The binder, an antibody Fv, covers a largely helical surface of a Campylobacter phage-associated protein of the BcepMu gp16 family, along with the adjoining loops.

Target: MIKQYFKDNCISIRQWAKKHDLSERTTYMVINGQVLGEKNHATSRKVFEALLSEGIIKELPSALKSEREESKAS

Starting Fv: VH: EVKLEESGGGLVQPGGSMKLSCAASGFDFEDYLMDWVRQSPEKGLEWVAEIWTELNDYAIHYAESVKGRFTVSRDDSKSSVYLQMNSLRAEDTGIYYCSGELPQYWGQGTLVTVSA VL: QVVLTQSPGIMSASPGEKVTITCSASSSDSYMYWFQQKPGTSPKLWIYSASNLASGVPARFRGSGSGTSYSLTISRMEAEDAATYYCQQDGDDSSTFGGGTKLEIK

Predicted complex (target, then binder):
Amino acid sequence: MIKQYFKDNCISIRQWAKKHDLSERTTYMVINGQVLGEKNHATSRKVFEALLSEGIIKELPSALKSEREESKAS
Amino acid sequence: EVKLEESGGGLVQPGGSMKLSCAASGFDFEDYLMDWVRQSPEKGLEWVAEIWTELNDYAIHYAESVKGRFTVSRDDSKSSVYLQMNSLRAEDTGIYYCSGELPQYWGQGTLVTVSA
Amino acid sequence: QVVLTQSPGIMSASPGEKVTITCSASSSDSYMYWFQQKPGTSPKLWIYSASNLASGVPARFRGSGSGTSYSLTISRMEAEDAATYYCQQDGDDSSTFGGGTKLEIK
């Protein structure tokens, strides 16, 4: 889904990552489904947050939502 | 099944040239960044080069130790990545692997020996 | 350029012992992988994103760390765990491997 969006709109992963001040390699891995939003990885969290901010995804991955809820509940 | 197969290694004298090939199958090769990594007893695993996809303008990066001497390329129609090695030195001796970013798959490697 | 320093270079452990191998990065933004390699074979992805076990990796393995300090731990050493372990950091314009840790069984 994310990968297909970038292909369909001819978006360079490298240029998109640069626009958002993100790691190019981490952005590549997220977009190609090799990183699915794991806990304790701030770099990939930033990528998912940027995807959400542009409306490319509708919500953060479940693991990142759980981490946010746990922090809030303390 | 994902398969990566390196070829083209062998014995070469210092200052010589050699071209390695890596044939890929079992995945949509054109969608994935490809790497060359080498291994020697002295240095262990050492990243050599990467080449990005067409969508990313085939962007290329090299390790400093090989910059100016090595050229990476890819041919998406043949699902292949290549490493042209020029001005070879003894320290370039090692097993050369190609690797994809798909859960990380590695070929079996091809041996390059640079010796007088 | 990030430098990865693995420690120790070589170690031995008896069956059942806890093993800890470390990897220190010169910069705090490493996206860390661990690889296992046995003689005559290619490296295999073992741990990705610092703490996630690759498919088929025994549950006795654990990855941890953040920033500049990462570790691979085996809760109870098994004979089949004897291998060389490498850490790797993936950067934007380069990739770097640690020097490796050869783990032997006593």

Numbering is sequential along each chain, not an antibody scheme. The surface includes target Lys3 and Lys7, the region around Ile13, a helix bearing Glu24, Arg25 and Tyr28, and the loop from Gln34 to His41. All structures and binding effects here are computed and await experimental testing.

## Candidate 1: CDR-L2

Light-chain S49H replaces a serine that grazes target Glu38 and His41. Placed in the starting baseline, it leaves predicted binding where it was. The histidine rests against target Val35, to no evident benefit.

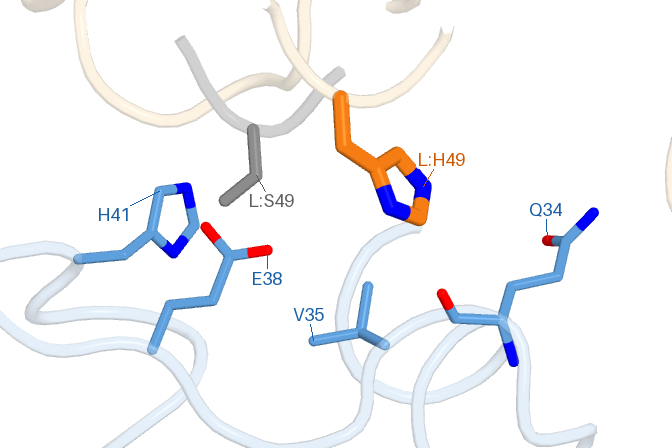
Light-chain S49H near target Val35 and His41, with the old side chain gray, the new one orange and target residues blue. Dashes in these pictures mark polar contacts in a single prediction; the description keeps to bonds found in a majority of the models.

## Candidate 2: CDR-H1 and H3

Heavy-chain Y32V+E101Q replaces a tyrosine hydrogen-bonded to target Lys3 and a glutamate paired with Arg25. Per the model, recognition probably stays intact. Both interactions disappear, though the glutamine's packing against target Tyr28 may compensate.

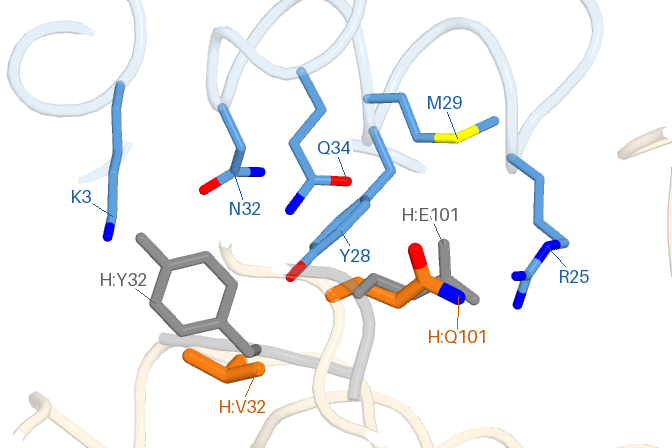
Heavy-chain Y32V+E101Q with target Lys3, Arg25 and Tyr28.

## Candidate 3: CDR-H3, L2 and L3

Heavy-chain L102D joins light-chain S49H+D90I. The leucine skims target Gln34, the serine skims Glu38 and His41, and the aspartate salt-bridges Arg25. This variant is predicted to be the stronger binder and becomes the baseline.

Heavy-chain Asp102 packs against target Gln34, light-chain Ile90 lies against target Arg25 without a salt bridge, and the histidine makes only glancing contacts. Elsewhere, heavy-chain Leu55 gains a backbone hydrogen bond with target Ile13. The fit may improve overall, but no single swap can take credit.

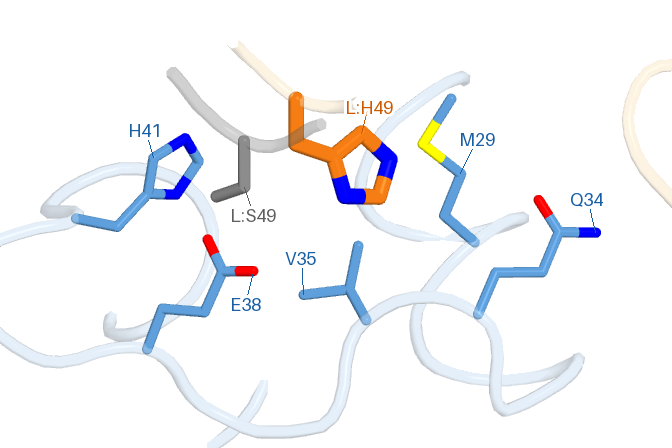
Light-chain S49H near target Met29, Gln34, Val35 and Glu38.

## Candidate 4: CDR-H1

Heavy-chain L33E changes a leucine holding target Tyr28 through packing and a backbone hydrogen bond. The computed result is parity with the baseline. Glutamate keeps both and adds a salt bridge to target Arg25, perhaps only repaying the cost of desolvating its charge.

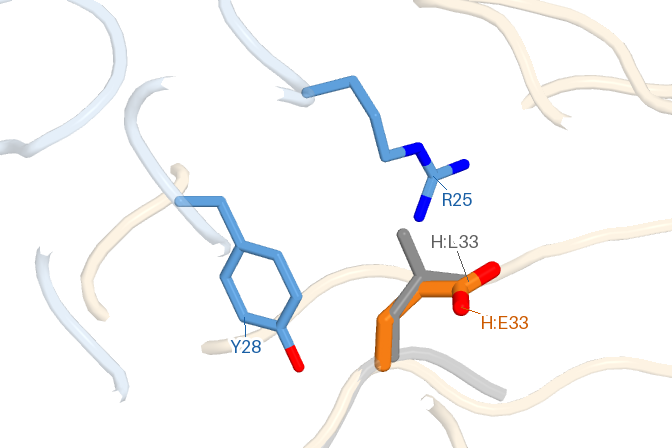
Heavy-chain L33E beside target Arg25 and Tyr28.

## Candidate 5: CDR-L1 and L2

Light-chain Y31N+H49A removes a ring touching target Thr26, Met29 and His41, plus the loosely engaged histidine. Predicted affinity is neither gained nor lost. Asparagine preserves a hydrogen bond to target Thr26 and alanine meets His41, so neither ring seems essential.

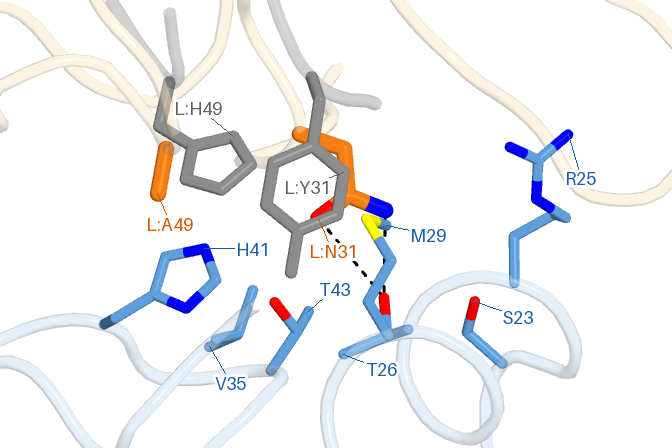
Light-chain Y31N+H49A with target Thr26, Met29 and His41.

## Candidate 6: CDR-L3

Light-chain D92M replaces an aspartate hydrogen-bonded to target Ser23 and the backbone of Glu24 and Arg25. The modelled effect on binding is a reduction. Methionine merely leans on target Glu24. The carboxylate probably caps exposed amides at the start of the helix, which methionine cannot do.

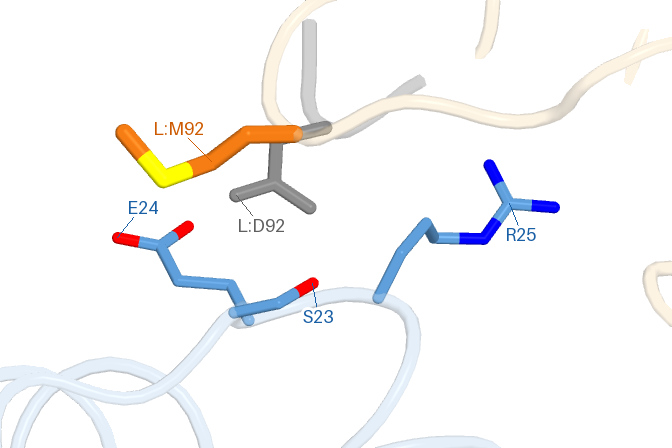
Light-chain D92M at target Ser23, Glu24 and Arg25.

## Candidate 7: CDR-H2, L2 and L3

Heavy-chain L55I accompanies light-chain N52R+I90S. The leucine contacts target Lys7 and Ile13, the asparagine has no steady partner, and the isoleucine touches Arg25. In the baseline, these swaps shift predicted binding very unfavorably.

Heavy-chain Ile55 moves to target Cys10 and Ile11, losing the Ile13 backbone bond. Serine trades target Arg25 for Met29, and arginine brushes Leu36 and Glu38. Either lost contact could contribute.

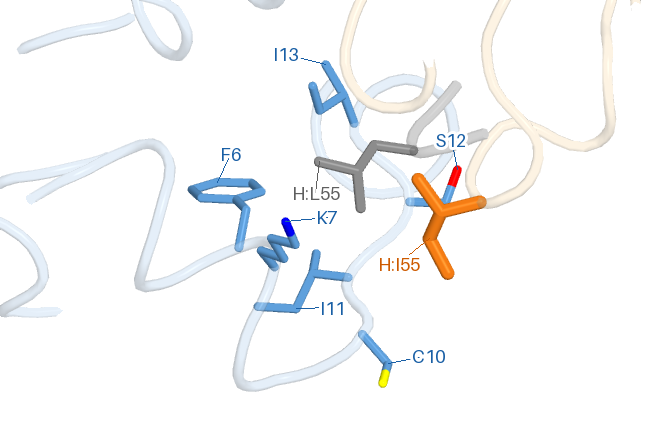
Heavy-chain L55I among target Lys7, Cys10, Ile11 and Ile13.

## Candidate 8: CDR-H1 and H2

Heavy-chain L33A+L55Q changes the leucines on target Tyr28 and on Lys7 and Ile13. Per the model, this probably impairs recognition. Those contacts survive, and glutamine even adds hydrogen bonds to the target backbone at Phe6 and Ile11, so the contacts do not explain the loss.

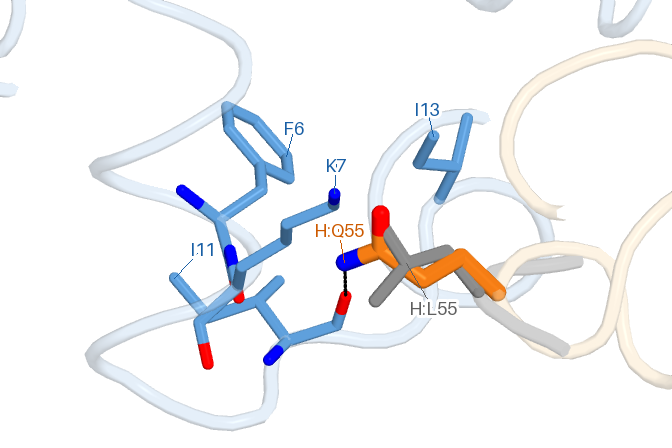
Heavy-chain L55Q with target Phe6, Lys7, Ile11 and Ile13.

## Candidate 9: CDR-H1

Heavy-chain Y32F alters a ring that now only skims target Tyr28, Asn32 and Gln34. The variant is predicted to bind as well as the baseline. Phenylalanine sits just as loosely, suggesting the hydroxyl contributes little.

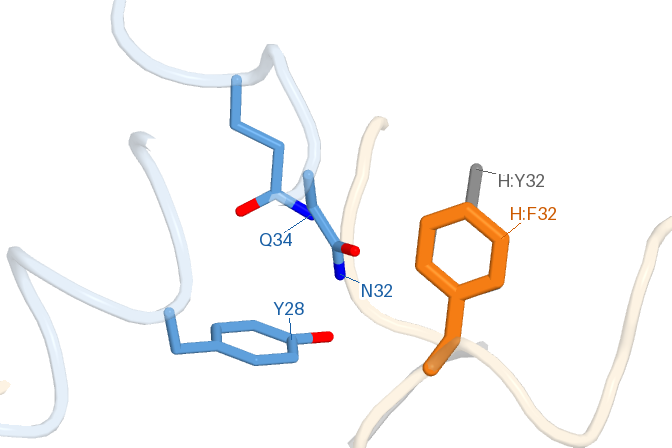
Heavy-chain Y32F near target Tyr28, Asn32 and Gln34.

## Candidate 10: CDR-H1 and L1

Heavy-chain Y32S+L33I and light-chain Y31L replace that same ring, the leucine on target Tyr28, and the tyrosine on Thr26, Met29 and His41. Computed binding comes out level with the baseline. Serine stays peripheral, isoleucine spans target Arg25 and Tyr28, and leucine finds Glu38 and His41. Gains and losses may cancel.

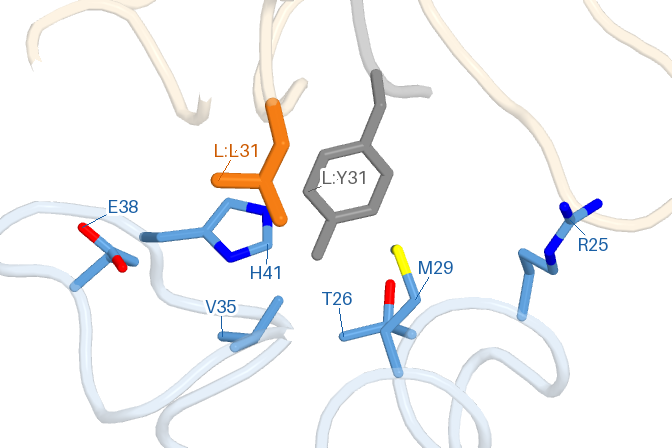
Light-chain Y31L with target Thr26, Met29, Glu38 and His41.

## Candidate 11: CDR-H2

Heavy-chain W52Y exchanges the ring lying against target Glu24, Arg25 and Tyr28. Predicted affinity rises as a result, and this becomes the baseline. Tyrosine keeps the same partners, while heavy-chain Leu33, Leu55 and Ala59 pick up target Arg25, Phe6 and Arg14, respectively. The smaller ring may let its neighbors settle closer.

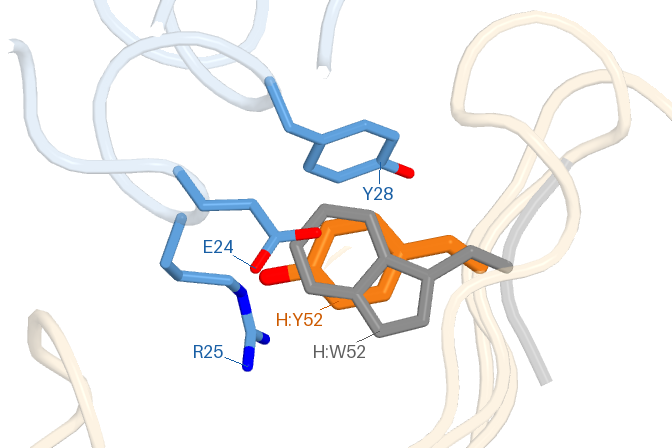
Heavy-chain W52Y against target Glu24, Arg25 and Tyr28.

## Candidate 12: CDR-H2 and L3

Heavy-chain Y52H and light-chain I90V shrink that tyrosine and the isoleucine on target Arg25. The effect is a large reduction in modelled binding. Valine retains its contact, but histidine scarcely reaches target Glu24. Lost ring packing is the likelier cause, although the pair does not isolate it.

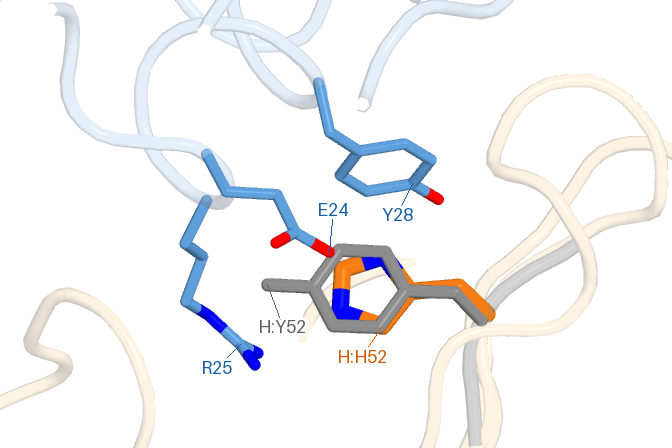
Heavy-chain Y52H near target Glu24, Arg25 and Tyr28.

## Candidate 13: CDR-H1

Heavy-chain L33R replaces the leucine now touching target Arg25 and Tyr28. Placed in the baseline, it shifts predicted binding unfavorably. The new positive charge sits close to target Arg25, and heavy-chain Tyr52 loses its packing with target Glu24 and Arg25. Repulsion probably disturbs this patch.

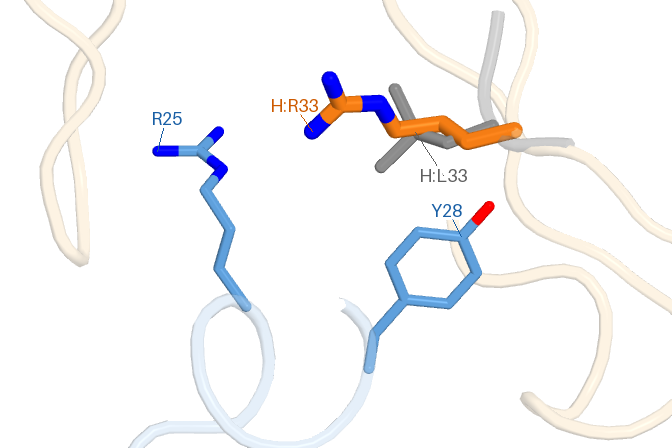
Heavy-chain L33R beside target Arg25 and Tyr28.

## Candidate 14: CDR-H2

Heavy-chain Y52Q removes the ring on target Glu24, Arg25 and Tyr28. The model suggests severely impaired recognition. Glutamine finds no stable contact, supporting the idea that this site needs a broad aromatic face.

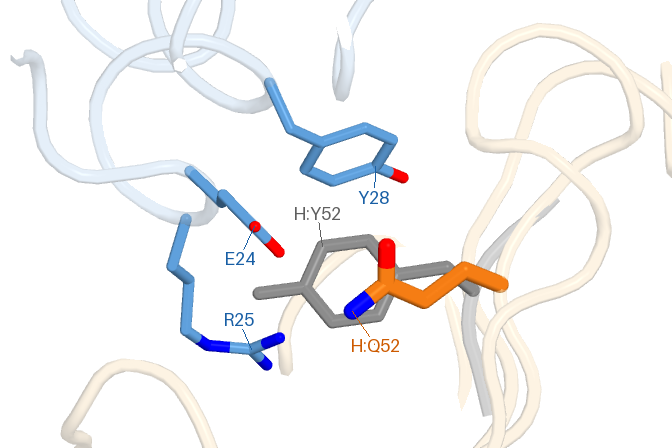
Heavy-chain Y52Q with target Glu24, Arg25 and Tyr28.

## Candidate 15: CDR-H2 and H3

Heavy-chain D57S+D102E changes one aspartate hydrogen-bonded to target Ser12 and another resting on Gln34. Against the baseline, this is expected to be the weaker binder. Both contacts persist. Light-chain Tyr31 loses a hydrogen bond to target Ser44, but the cause remains unclear.

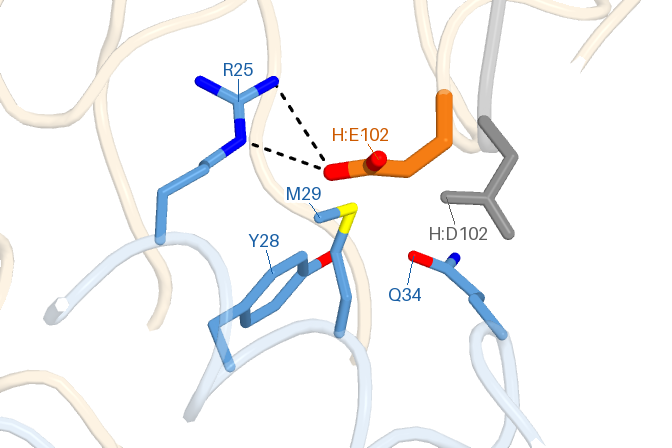
Heavy-chain D102E near target Tyr28, Met29 and Gln34.

## Candidate 16: CDR-H2

Heavy-chain E50L+N56M replaces a glutamate salt-bridged to target Arg25 and an asparagine touching Ile13. The computed result is a gain in binding, and both swaps enter the baseline.

Leucine hardly reaches target Arg25, but methionine stretches across Ile13, Arg14, Glu24 and Tyr28. Heavy-chain His61 also gains a hydrogen bond to target Glu24. Broader packing plausibly outweighs the lost salt bridge, though neither swap is tested alone.

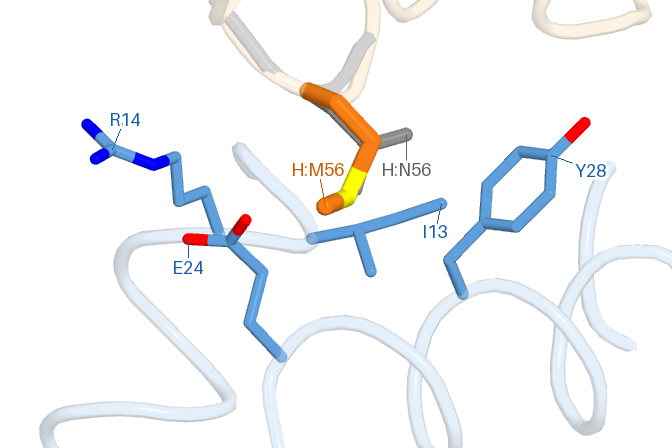
Heavy-chain N56M among target Ile13, Arg14, Glu24 and Tyr28.

## Candidate 17: CDR-H1 and L3

Heavy-chain D31E and light-chain I90T change the aspartate bridging target Lys3 and Lys7 and the isoleucine on Arg25. Predicted affinity neither rises nor falls. Glutamate keeps both salt bridges and threonine keeps the packing, which probably explains the tolerance.

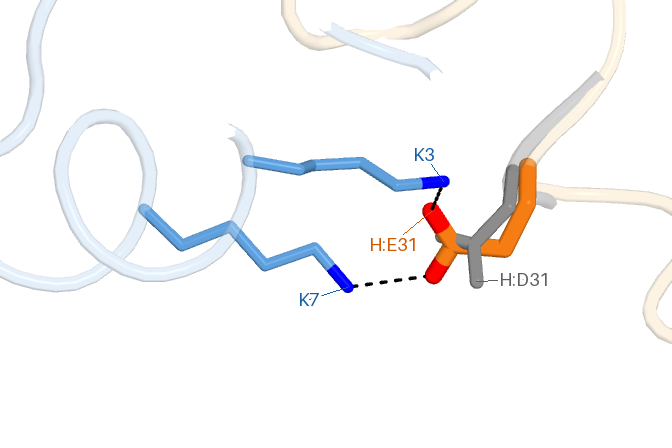
Heavy-chain D31E with target Lys3 and Lys7.

## What this surface favors

The best design is candidate 16, carrying heavy-chain E50L+W52Y+N56M+L102D and light-chain S49H+D90I. It is predicted to bind far better than the start, with a confidently modelled interface.

Final Fv: VH: EVKLEESGGGLVQPGGSMKLSCAASGFDFEDYLMDWVRQSPEKGLEWVALIYTELMDYAIHYAESVKGRFTVSRDDSKSSVYLQMNSLRAEDTGIYYCSGEDPQYWGQGTLVTVSA VL: QVVLTQSPGIMSASPGEKVTITCSASSSDSYMYWFQQKPGTSPKLWIYHASNLASGVPARFRGSGSGTSYSLTISRMEAEDAATYYCQQIGDDSSTFGGGTKLEIK

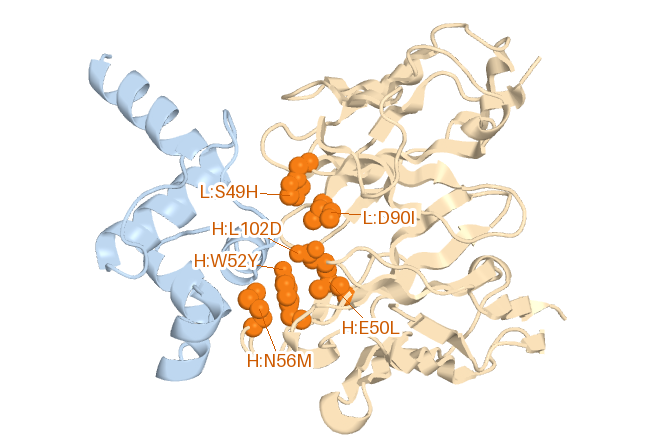
The final complex, with the target pale blue, the binder pale orange and side chains that differ from the start as orange spheres.

The predictions favor packing around target Glu24, Arg25 and Tyr28. Heavy-chain position 52 wants a sizeable aromatic ring, with tyrosine ahead of tryptophan. Heavy-chain Met56, introduced with Leu50, extends that packing toward target Ile13, where heavy-chain Leu55 is worth keeping: both candidates replacing it lose ground, albeit alongside other swaps. Salt bridges to target Arg25 appear optional, and heavy-chain Leu33 and light-chain Ile90 serve as uncharged neighbors.

Among polar contacts, the predictions favor light-chain Asp92 at the start of the target helix, while either acid at heavy-chain 31 pairs with target Lys3 and Lys7. Heavy-chain Asp57 and Asp102 are best retained together. Heavy-chain 32 and light-chain 31 and 49 look permissive. The changes to avoid are a positive charge beside target Arg25, a hydrophobic replacement for the helix-capping aspartate, and a smaller, polar side chain at heavy-chain 52.